# Fitting a minibinder to a bacterial DUF4242 protein

The site on this bacterial DUF4242 domain-containing protein posed a mixed chemical problem. Its loops offered nonpolar side chains and exposed backbone, with lysines and acidic residues close by. A binder had to cover the greasy surface while compensating the polar groups for the water they lost.

Target sequence: MANKKTYKKSQLNTYLIERNIPEAGKLSKDQLQGISEKSCNVLKTMGSGIEWIHSYVAENKVYCIYKAENEELILRHAKEGGFPADKITIVSNVIDPGTAKEK

Starting minibinder, 94 residues: DALEREFLRELLDFYLRNGPDMPAADVLANPRLRALVAEVAGIEDPAELERFFAYAKIFPLGKDEEGREVYMVAVQFPDRGRRRSLAAILPARQ

Folding the sequences together gives this model.
Amino acid sequence: MANKKTYKKSQLNTYLIERNIPEAGKLSKDQLQGISEKSCNVLKTMGSGIEWIHSYVAENKVYCIYKAENEELILRHAKEGGFPADKITIVSNVIDPGTAKEK
Amino acid sequence: DALEREFLRELLDFYLRNGPDMPAADVLANPRLRALVAEVAGIEDPAELERFFAYAKIFPLGKDEEGREVYMVAVQFPDRGRRRSLAAILPARQ
Repeated sequence: MANKKTYKKSQLNTYLIERNIPEAGKLSKDQLQGISEKSCNVLKTMGSGIEWIHSYVAENKVYCIYKAENEELILRHAKEGGFPADKITIVSNVIDPGTAKEK
Repeated sequence: DALEREFLRELLDFYLRNGPDMPAADVLANPRLRALVAEVAGIEDPAELERFFAYAKIFPLGKDEEGREVYMVAVQFPDRGRRRSLAAILPARQ
């Protein structure tokens, strides 16, 4: 019988977070490094129930992919880091060109 | 919109003048900020207005080409009603 702790840990939800940040696309590499460092420092205080995967920085919006036990952890991270979290969507599936090769 | 930008500008200016550790009560004692928070947040409950401050943060982003300090200012609304958060990248005034 699978260990409940192990099973639950392997069942982290994937979230897409949209953050409206006007002119985010004009942030320099140094500014983005600073923002990233702040995010990582907040995550160090939050334990293993939340993981930042990556983010896409567009002209006026940042799209972040996280794995977390629940949405409350996403909101807590945003609150502690001072990041907007305008929309949080649970991701049901991820597809790519390899998906087309599946039966 | 223009109102949201005015709110974030006033909030940033307030924090830079008074320090980011100002208690929510002191922020809301400023009549202009109190009115802007209520209108932008859509919150009429005084207790919820006081909790607003726990969801407001600034952090420095360095200087722009004109040598002005630049900040990101962000607010997470406690009630997730119509709007969950606001943010802007703004240079310091003065």

The binder met the site mainly through three strands. Each round made substitutions in the parent, the best design up to that point. All structures and outcomes here were computed from models of the interface, not measured.

## Round 1

Leu8Met changed the binder's first helix and Lys63Tyr its first strand, where neither original residue had a lasting contact with the target. Predicted affinity fell, and both were discarded. Tyr63 only grazed target Gln31, Met8 made no contact, and binder Phe59 lost its packing against target Ile35. Neither substitution could be blamed individually.

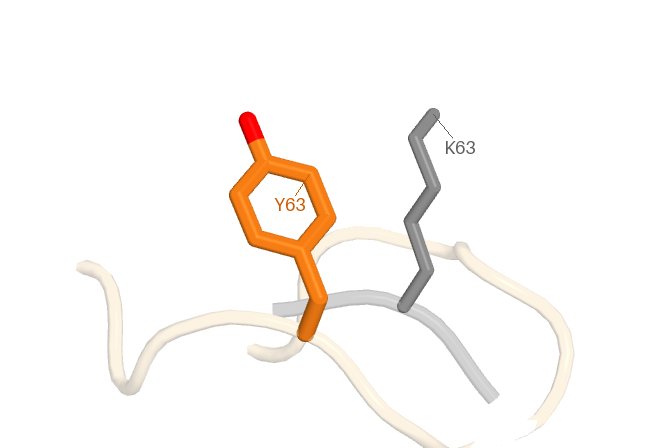
Lys63Tyr, with the old side chain gray and the new one orange; target residues, blue in close-ups, are too distant to appear here. In every panel, a dashed line is a polar contact in that particular model; the description keeps to bonds found in a majority of the models.

## Round 2

Arg84Trp and Ser85Val altered the third strand. Arg84 had formed a salt bridge with target Glu71, while Ser85 had hydrogen-bonded to target Asp86 and the Ala85 backbone. The pair was expected to hurt, so the parent stayed. The variant could not be placed reliably on the target, perhaps because the new side chains could not reproduce those polar interactions.

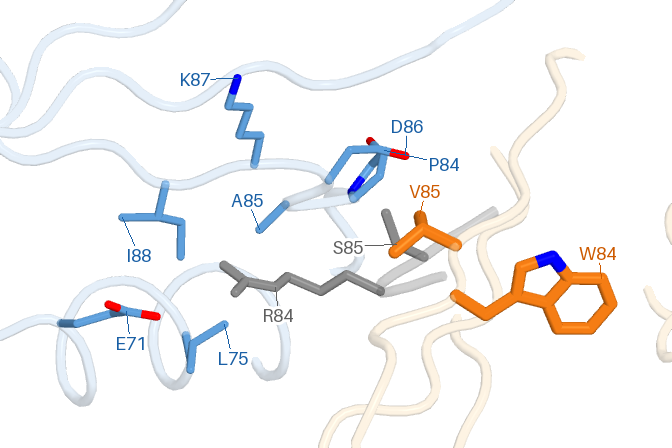
Arg84Trp and Ser85Val beside target Glu71, Pro84, Ala85 and Asp86.

## Round 3

Leu3Glu, Tyr55Phe and Phe59Asn came together. Leu3, in the first helix, had no target partner; on the first strand, Tyr55 had rested against target Lys79, and Phe59 against target Ile35 and Phe83. The variant was predicted to bind more tightly and became the parent.

Phe55 kept the Lys79 contact and Glu3 stayed off the interface. Asn59 hydrogen-bonded to target Lys38 and the backbone of Gly81 and Gly82. A small amide plausibly suited this exposed backbone better than a ring did, though its contribution was not isolated.

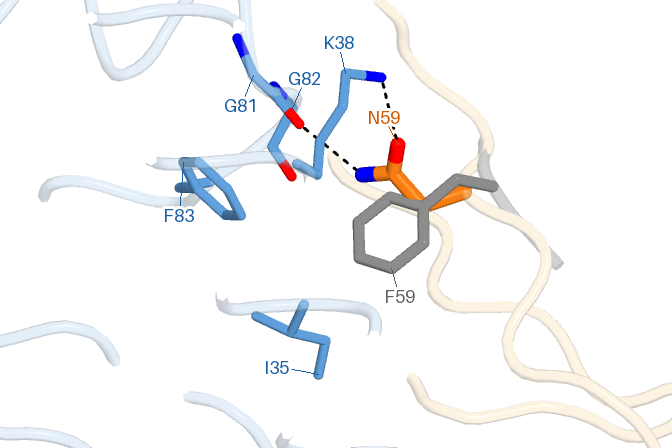
Phe59Asn among target Ile35, Lys38, Gly81, Gly82 and Phe83.

## Round 4

Leu90Met replaced a third-strand residue that had no persistent target contact. Predicted affinity was essentially unchanged, and leucine was retained. Methionine found no partner either, which probably explained the indifference.

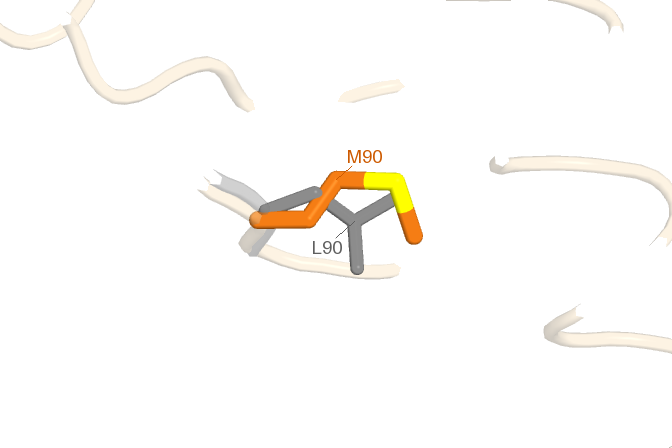
Leu90Met, with no target residue near enough to show.

## Round 5

Phe55Ile, Lys57Glu and Asn59His rewrote the first strand. Phe55 had touched target Lys79, Lys57 had lain against target Glu80 and Gly82, and Asn59 had bonded to target Lys38 and the glycine backbone. By the model, this variant was far less likely to bind, and it was dropped. No dependable bound arrangement emerged. Placing a negative charge beside Glu80 was one plausible cause, alongside losing the ring and the amide.

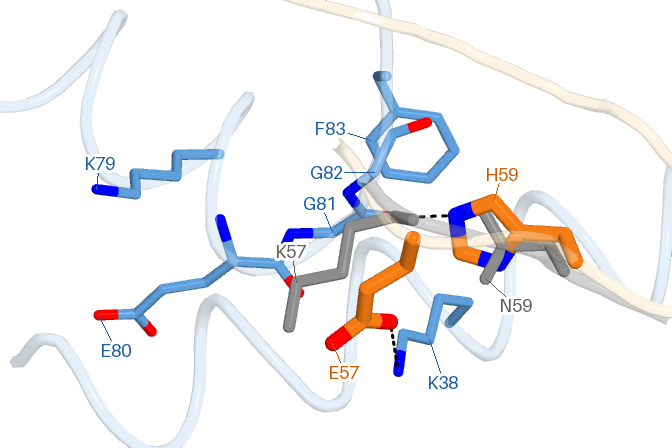
Asn59His and Lys57Glu near target Lys38, Glu80, Gly81 and Gly82.

## Round 6

Leu8Met returned, this time with Tyr15Phe, at first-helix positions that lacked stable target contacts. The result was expected to be a stronger binder, and both substitutions were carried forward.

Neither new residue engaged the target, but the interface shifted. Binder Phe55 gained packing against target Ala78 and Gly82, and binder Ala74 against target Pro84. Binder Ala87 left Pro84, and Asn59 and Ser85 lost their bonds to the target backbone at Gly82 and Ala85, respectively. The helix may have changed how the strands sat, but the contacts gave no direct explanation.

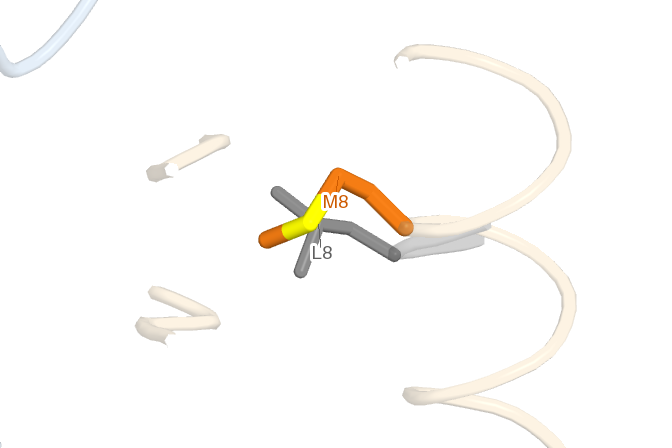
Leu8Met, with no target residue within drawing range.

## Round 7

Lys57Gln alone replaced a side chain that had lain along target Lys79, Glu80 and Gly82. The design was predicted to bind more weakly, so lysine stayed. Gln57 kept Gly82 and hydrogen-bonded to the Lys79 backbone, but lost Glu80. Further backbone bonds appeared elsewhere, while binder Phe55 and Ala74 gave up their recently gained packing. Extra hydrogen bonds apparently did not repay the loss of that packing and of a positive charge near Glu80.

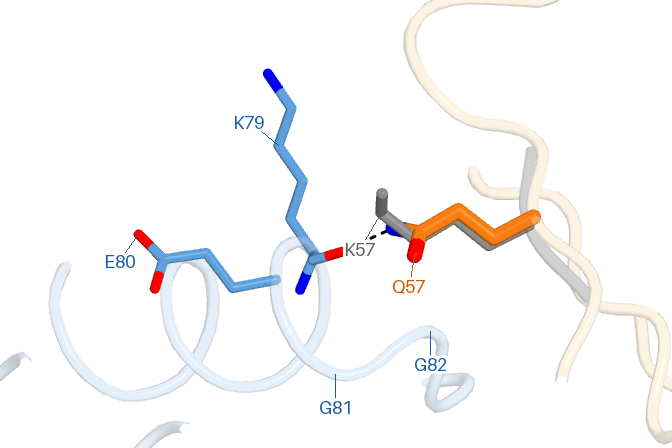
Lys57Gln against target Lys79, Glu80, Gly81 and Gly82.

## Round 8

Asn59Val was combined with Arg84Leu and Ser85Asn. Asn59 had bonded to target Lys38 and Gly81, Arg84 now only brushed target Asp86, and Ser85 had touched target Pro84 and bonded to Asp86. Predicted affinity fell sharply, and none was kept. The model gave no trustworthy placement. Valine's side chain cannot hydrogen-bond, and asparagine may have been too large for the serine's place.

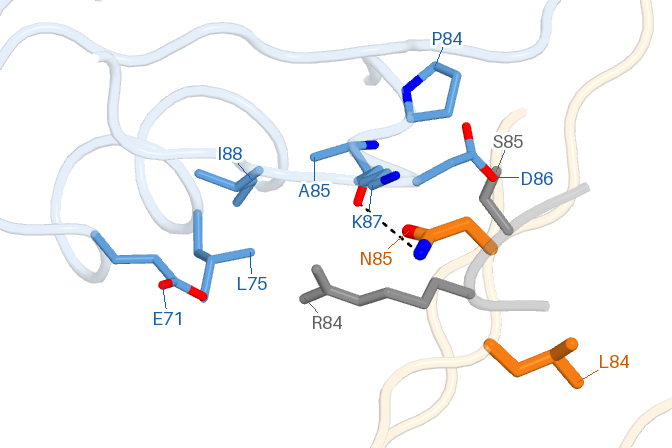
Ser85Asn and Arg84Leu with target Glu71, Pro84, Ala85 and Asp86.

## Round 9

Lys57Leu and Arg84Ile exchanged positive side chains for aliphatic ones. Lys57 had contacted target Lys79, Glu80 and Gly82, whereas Arg84 had scarcely reached target Asp86. The model made this design less likely to bind, and the parent stood. Leu57 retained Glu80 and Gly82 but not Lys79, Ile84 had no partner, and packing by binder Phe55 and Ala74 receded again. Nonpolar bulk seemed an incomplete replacement for lysine, although Arg84Ile could have contributed.

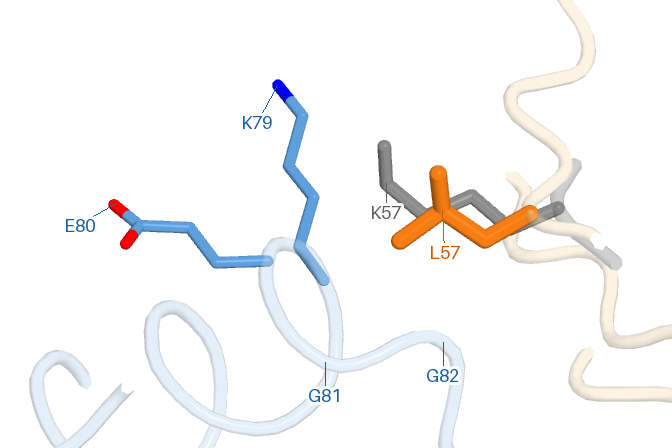
Lys57Leu alongside target Lys79, Glu80, Gly81 and Gly82.

## Round 10

Pro78Ser changed a second-strand residue with no regular target contact. Predicted affinity rose, and the serine joined the parent. Ser78 merely skimmed target Leu75, too little to explain the gain. Removing proline restores a backbone NH and relaxes the local geometry, which may have suited the strand.

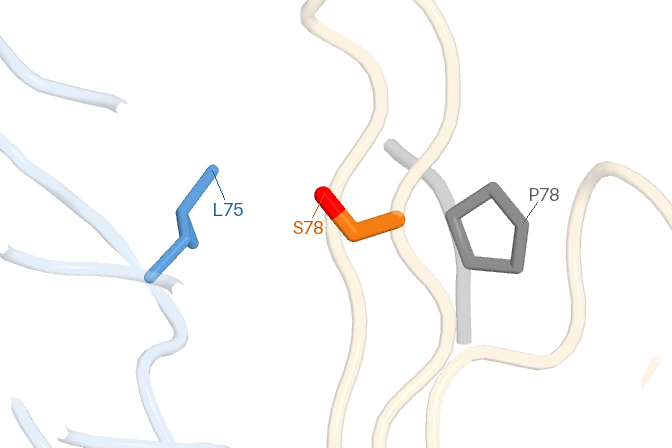
Pro78Ser near target Leu75.

## Round 11

Phe55Glu and Ile89Tyr involved the first and third strands. Phe55 had covered target Ala78, Lys79 and Gly82, and Ile89 had nestled against target Ile21 and Leu27. The variant was expected to be a much weaker binder and was set aside. Its position on the target was uncertain. Glutamate probably sacrificed the ring's packing, and tyrosine may have fitted the aliphatic patch poorly.

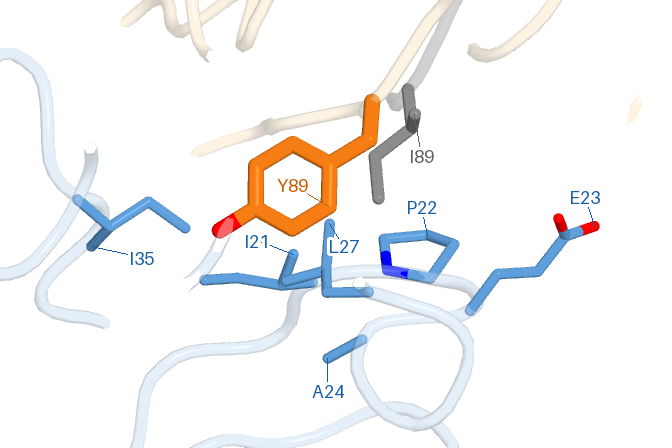
Ile89Tyr with target Ile21, Pro22, Leu27 and their neighbours.

## Round 12

Leu61Thr, Arg83His and Ile89Trp were made together. Leu61 had packed against target Gln31 and Ile35, with a backbone hydrogen bond to Gln31. Arg83 had formed a salt bridge with target Glu71 and touched target Ile88, and Ile89 had met target Ile21 and Leu27. Weaker binding was predicted, leaving the parent in place.

Thr61 hardly reached Gln31. His83 hydrogen-bonded to Glu71 and touched target Leu75, Asp86 and Ile88, while Trp89 kept the old partners and bonded to the target Pro22 backbone. These additions seemingly failed to offset losing the leucine contacts, the salt bridge and some packing by binder Lys57 and Met72.

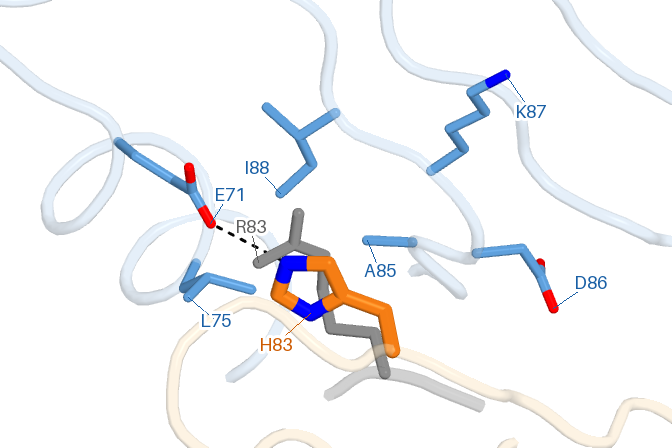
Arg83His among target Glu71, Leu75, Asp86 and Ile88.

## Round 13

Phe55Tyr and Lys57His altered neighbours that had jointly covered target Ala78, Lys79, Glu80 and Gly82. The substitutions were expected to hurt and were not adopted. Tyr55 bonded to the target Phe83 backbone but left Gly82, while His57 touched only Gly82. A shorter, mostly neutral histidine probably could not stand in for lysine, though the tyrosine's share remained unknown.

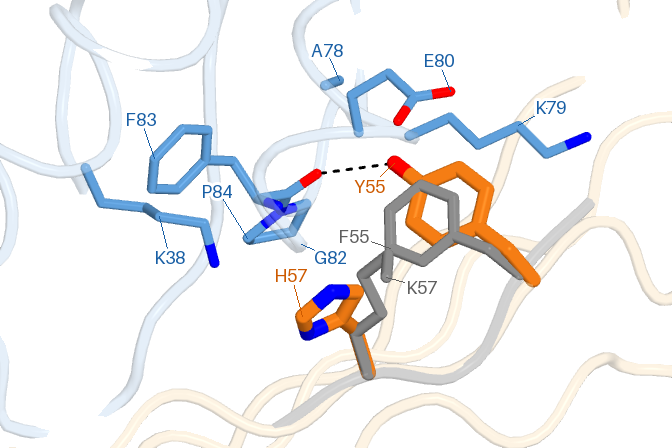
Phe55Tyr and Lys57His beside target Ala78, Lys79, Glu80, Gly82 and Phe83.

## Round 14

Asn59His, Ala74His and Ile89Trp put a ring on each strand. Asn59 had bonded to target Lys38 and Gly81, Ala74 had sat against target Pro84, and Ile89 against target Ile21 and Leu27. A large fall in predicted affinity ruled the set out. No convincing complex was modelled; enlarging all three side chains may have prevented a close approach.

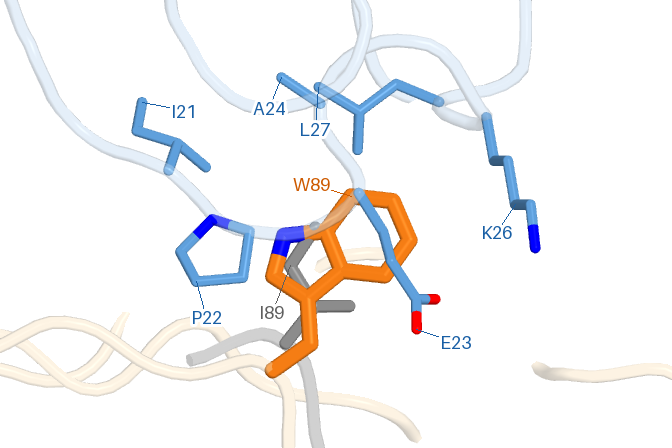
Ile89Trp near target Ile21, Pro22, Ala24 and Leu27.

## Round 15

Ala87Leu extended a third-strand side chain that had touched target Ile21. This design was expected to be a weaker binder, so alanine remained. Leu87 reached target Ile21, Pro22 and Pro84, but binder Met72 lost Ile21, and binder Phe55 and Lys57 lost target Gly82 and Lys79, respectively. The leucine appeared to gain its contacts at the expense of others.

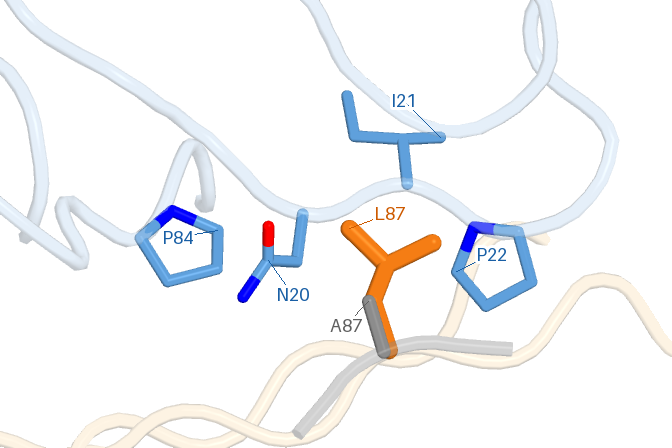
Ala87Leu with target Asn20, Ile21, Pro22 and Pro84.

## Round 16

Gln76Ile, Arg83Ser and Ser85Thr changed the second and third strands. Gln76 had bonded to the target Ala85 backbone, Arg83 had paired with target Glu71, and Ser85 had held target Asp86 through backbone and side-chain hydrogen bonds. The variant was predicted to bind far more weakly and was rejected. Ile76 just grazed target Phe83, and Ser83 lost contact altogether. Thr85 still touched target Pro84 and bonded to Asp86, but without the backbone bond. Dismantling this polar network was the likely cost.

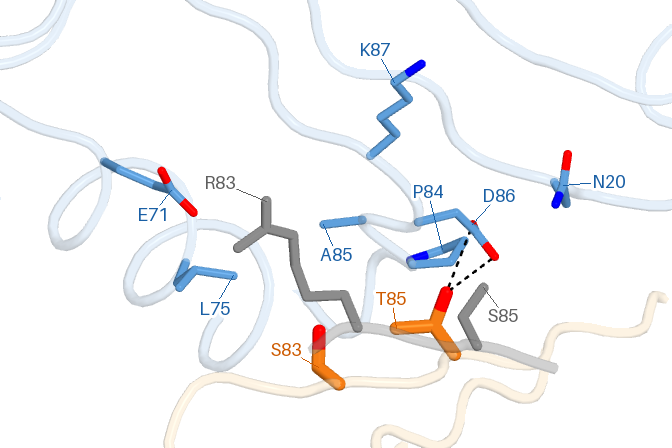
Ser85Thr and Arg83Ser near target Glu71, Pro84, Ala85 and Asp86.

## What the predictions favor

The best design came from round 10 and carried Leu3Glu, Leu8Met, Tyr15Phe, Tyr55Phe, Phe59Asn and Pro78Ser. It was predicted to bind far more tightly than the start, with a confidently modelled interface.

Final sequence: DAEEREFMRELLDFFLRNGPDMPAADVLANPRLRALVAEVAGIEDPAELERFFAFAKINPLGKDEEGREVYMVAVQFSDRGRRRSLAAILPARQ

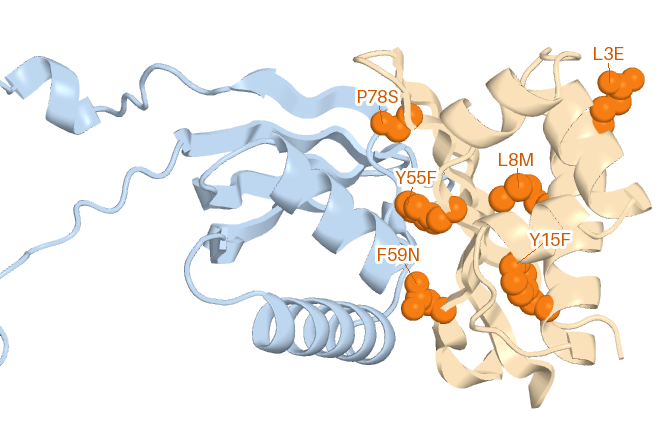
The final complex, with the target pale blue, the binder pale orange and side chains that differ from the start as orange spheres.

On the binder's first strand, the predictions favored a ring at 55 against target Ala78 and Lys79, lysine at 57 beside target Glu80, a small amide at 59 for target Lys38 and Gly81, and leucine at 61 against target Gln31 and Ile35. Nonpolar binder Met72 and Ile89 covered the target's Ile21, Leu27 and Phe83, with alanines at binder positions 74 and 87. Polar binder Gln76, Arg83 and Ser85 answered the target's Ala85 backbone, Glu71 and Asp86, respectively.

Single substitutions supported binder Lys57, Ser78 and Ala87; the other preferences rested on grouped changes or contacts alone. The predictions disfavored variants that put acidic residues at 55 or 57, added bulk at 74, 87 or 89, or stripped the polar network, even where new contacts appeared in exchange.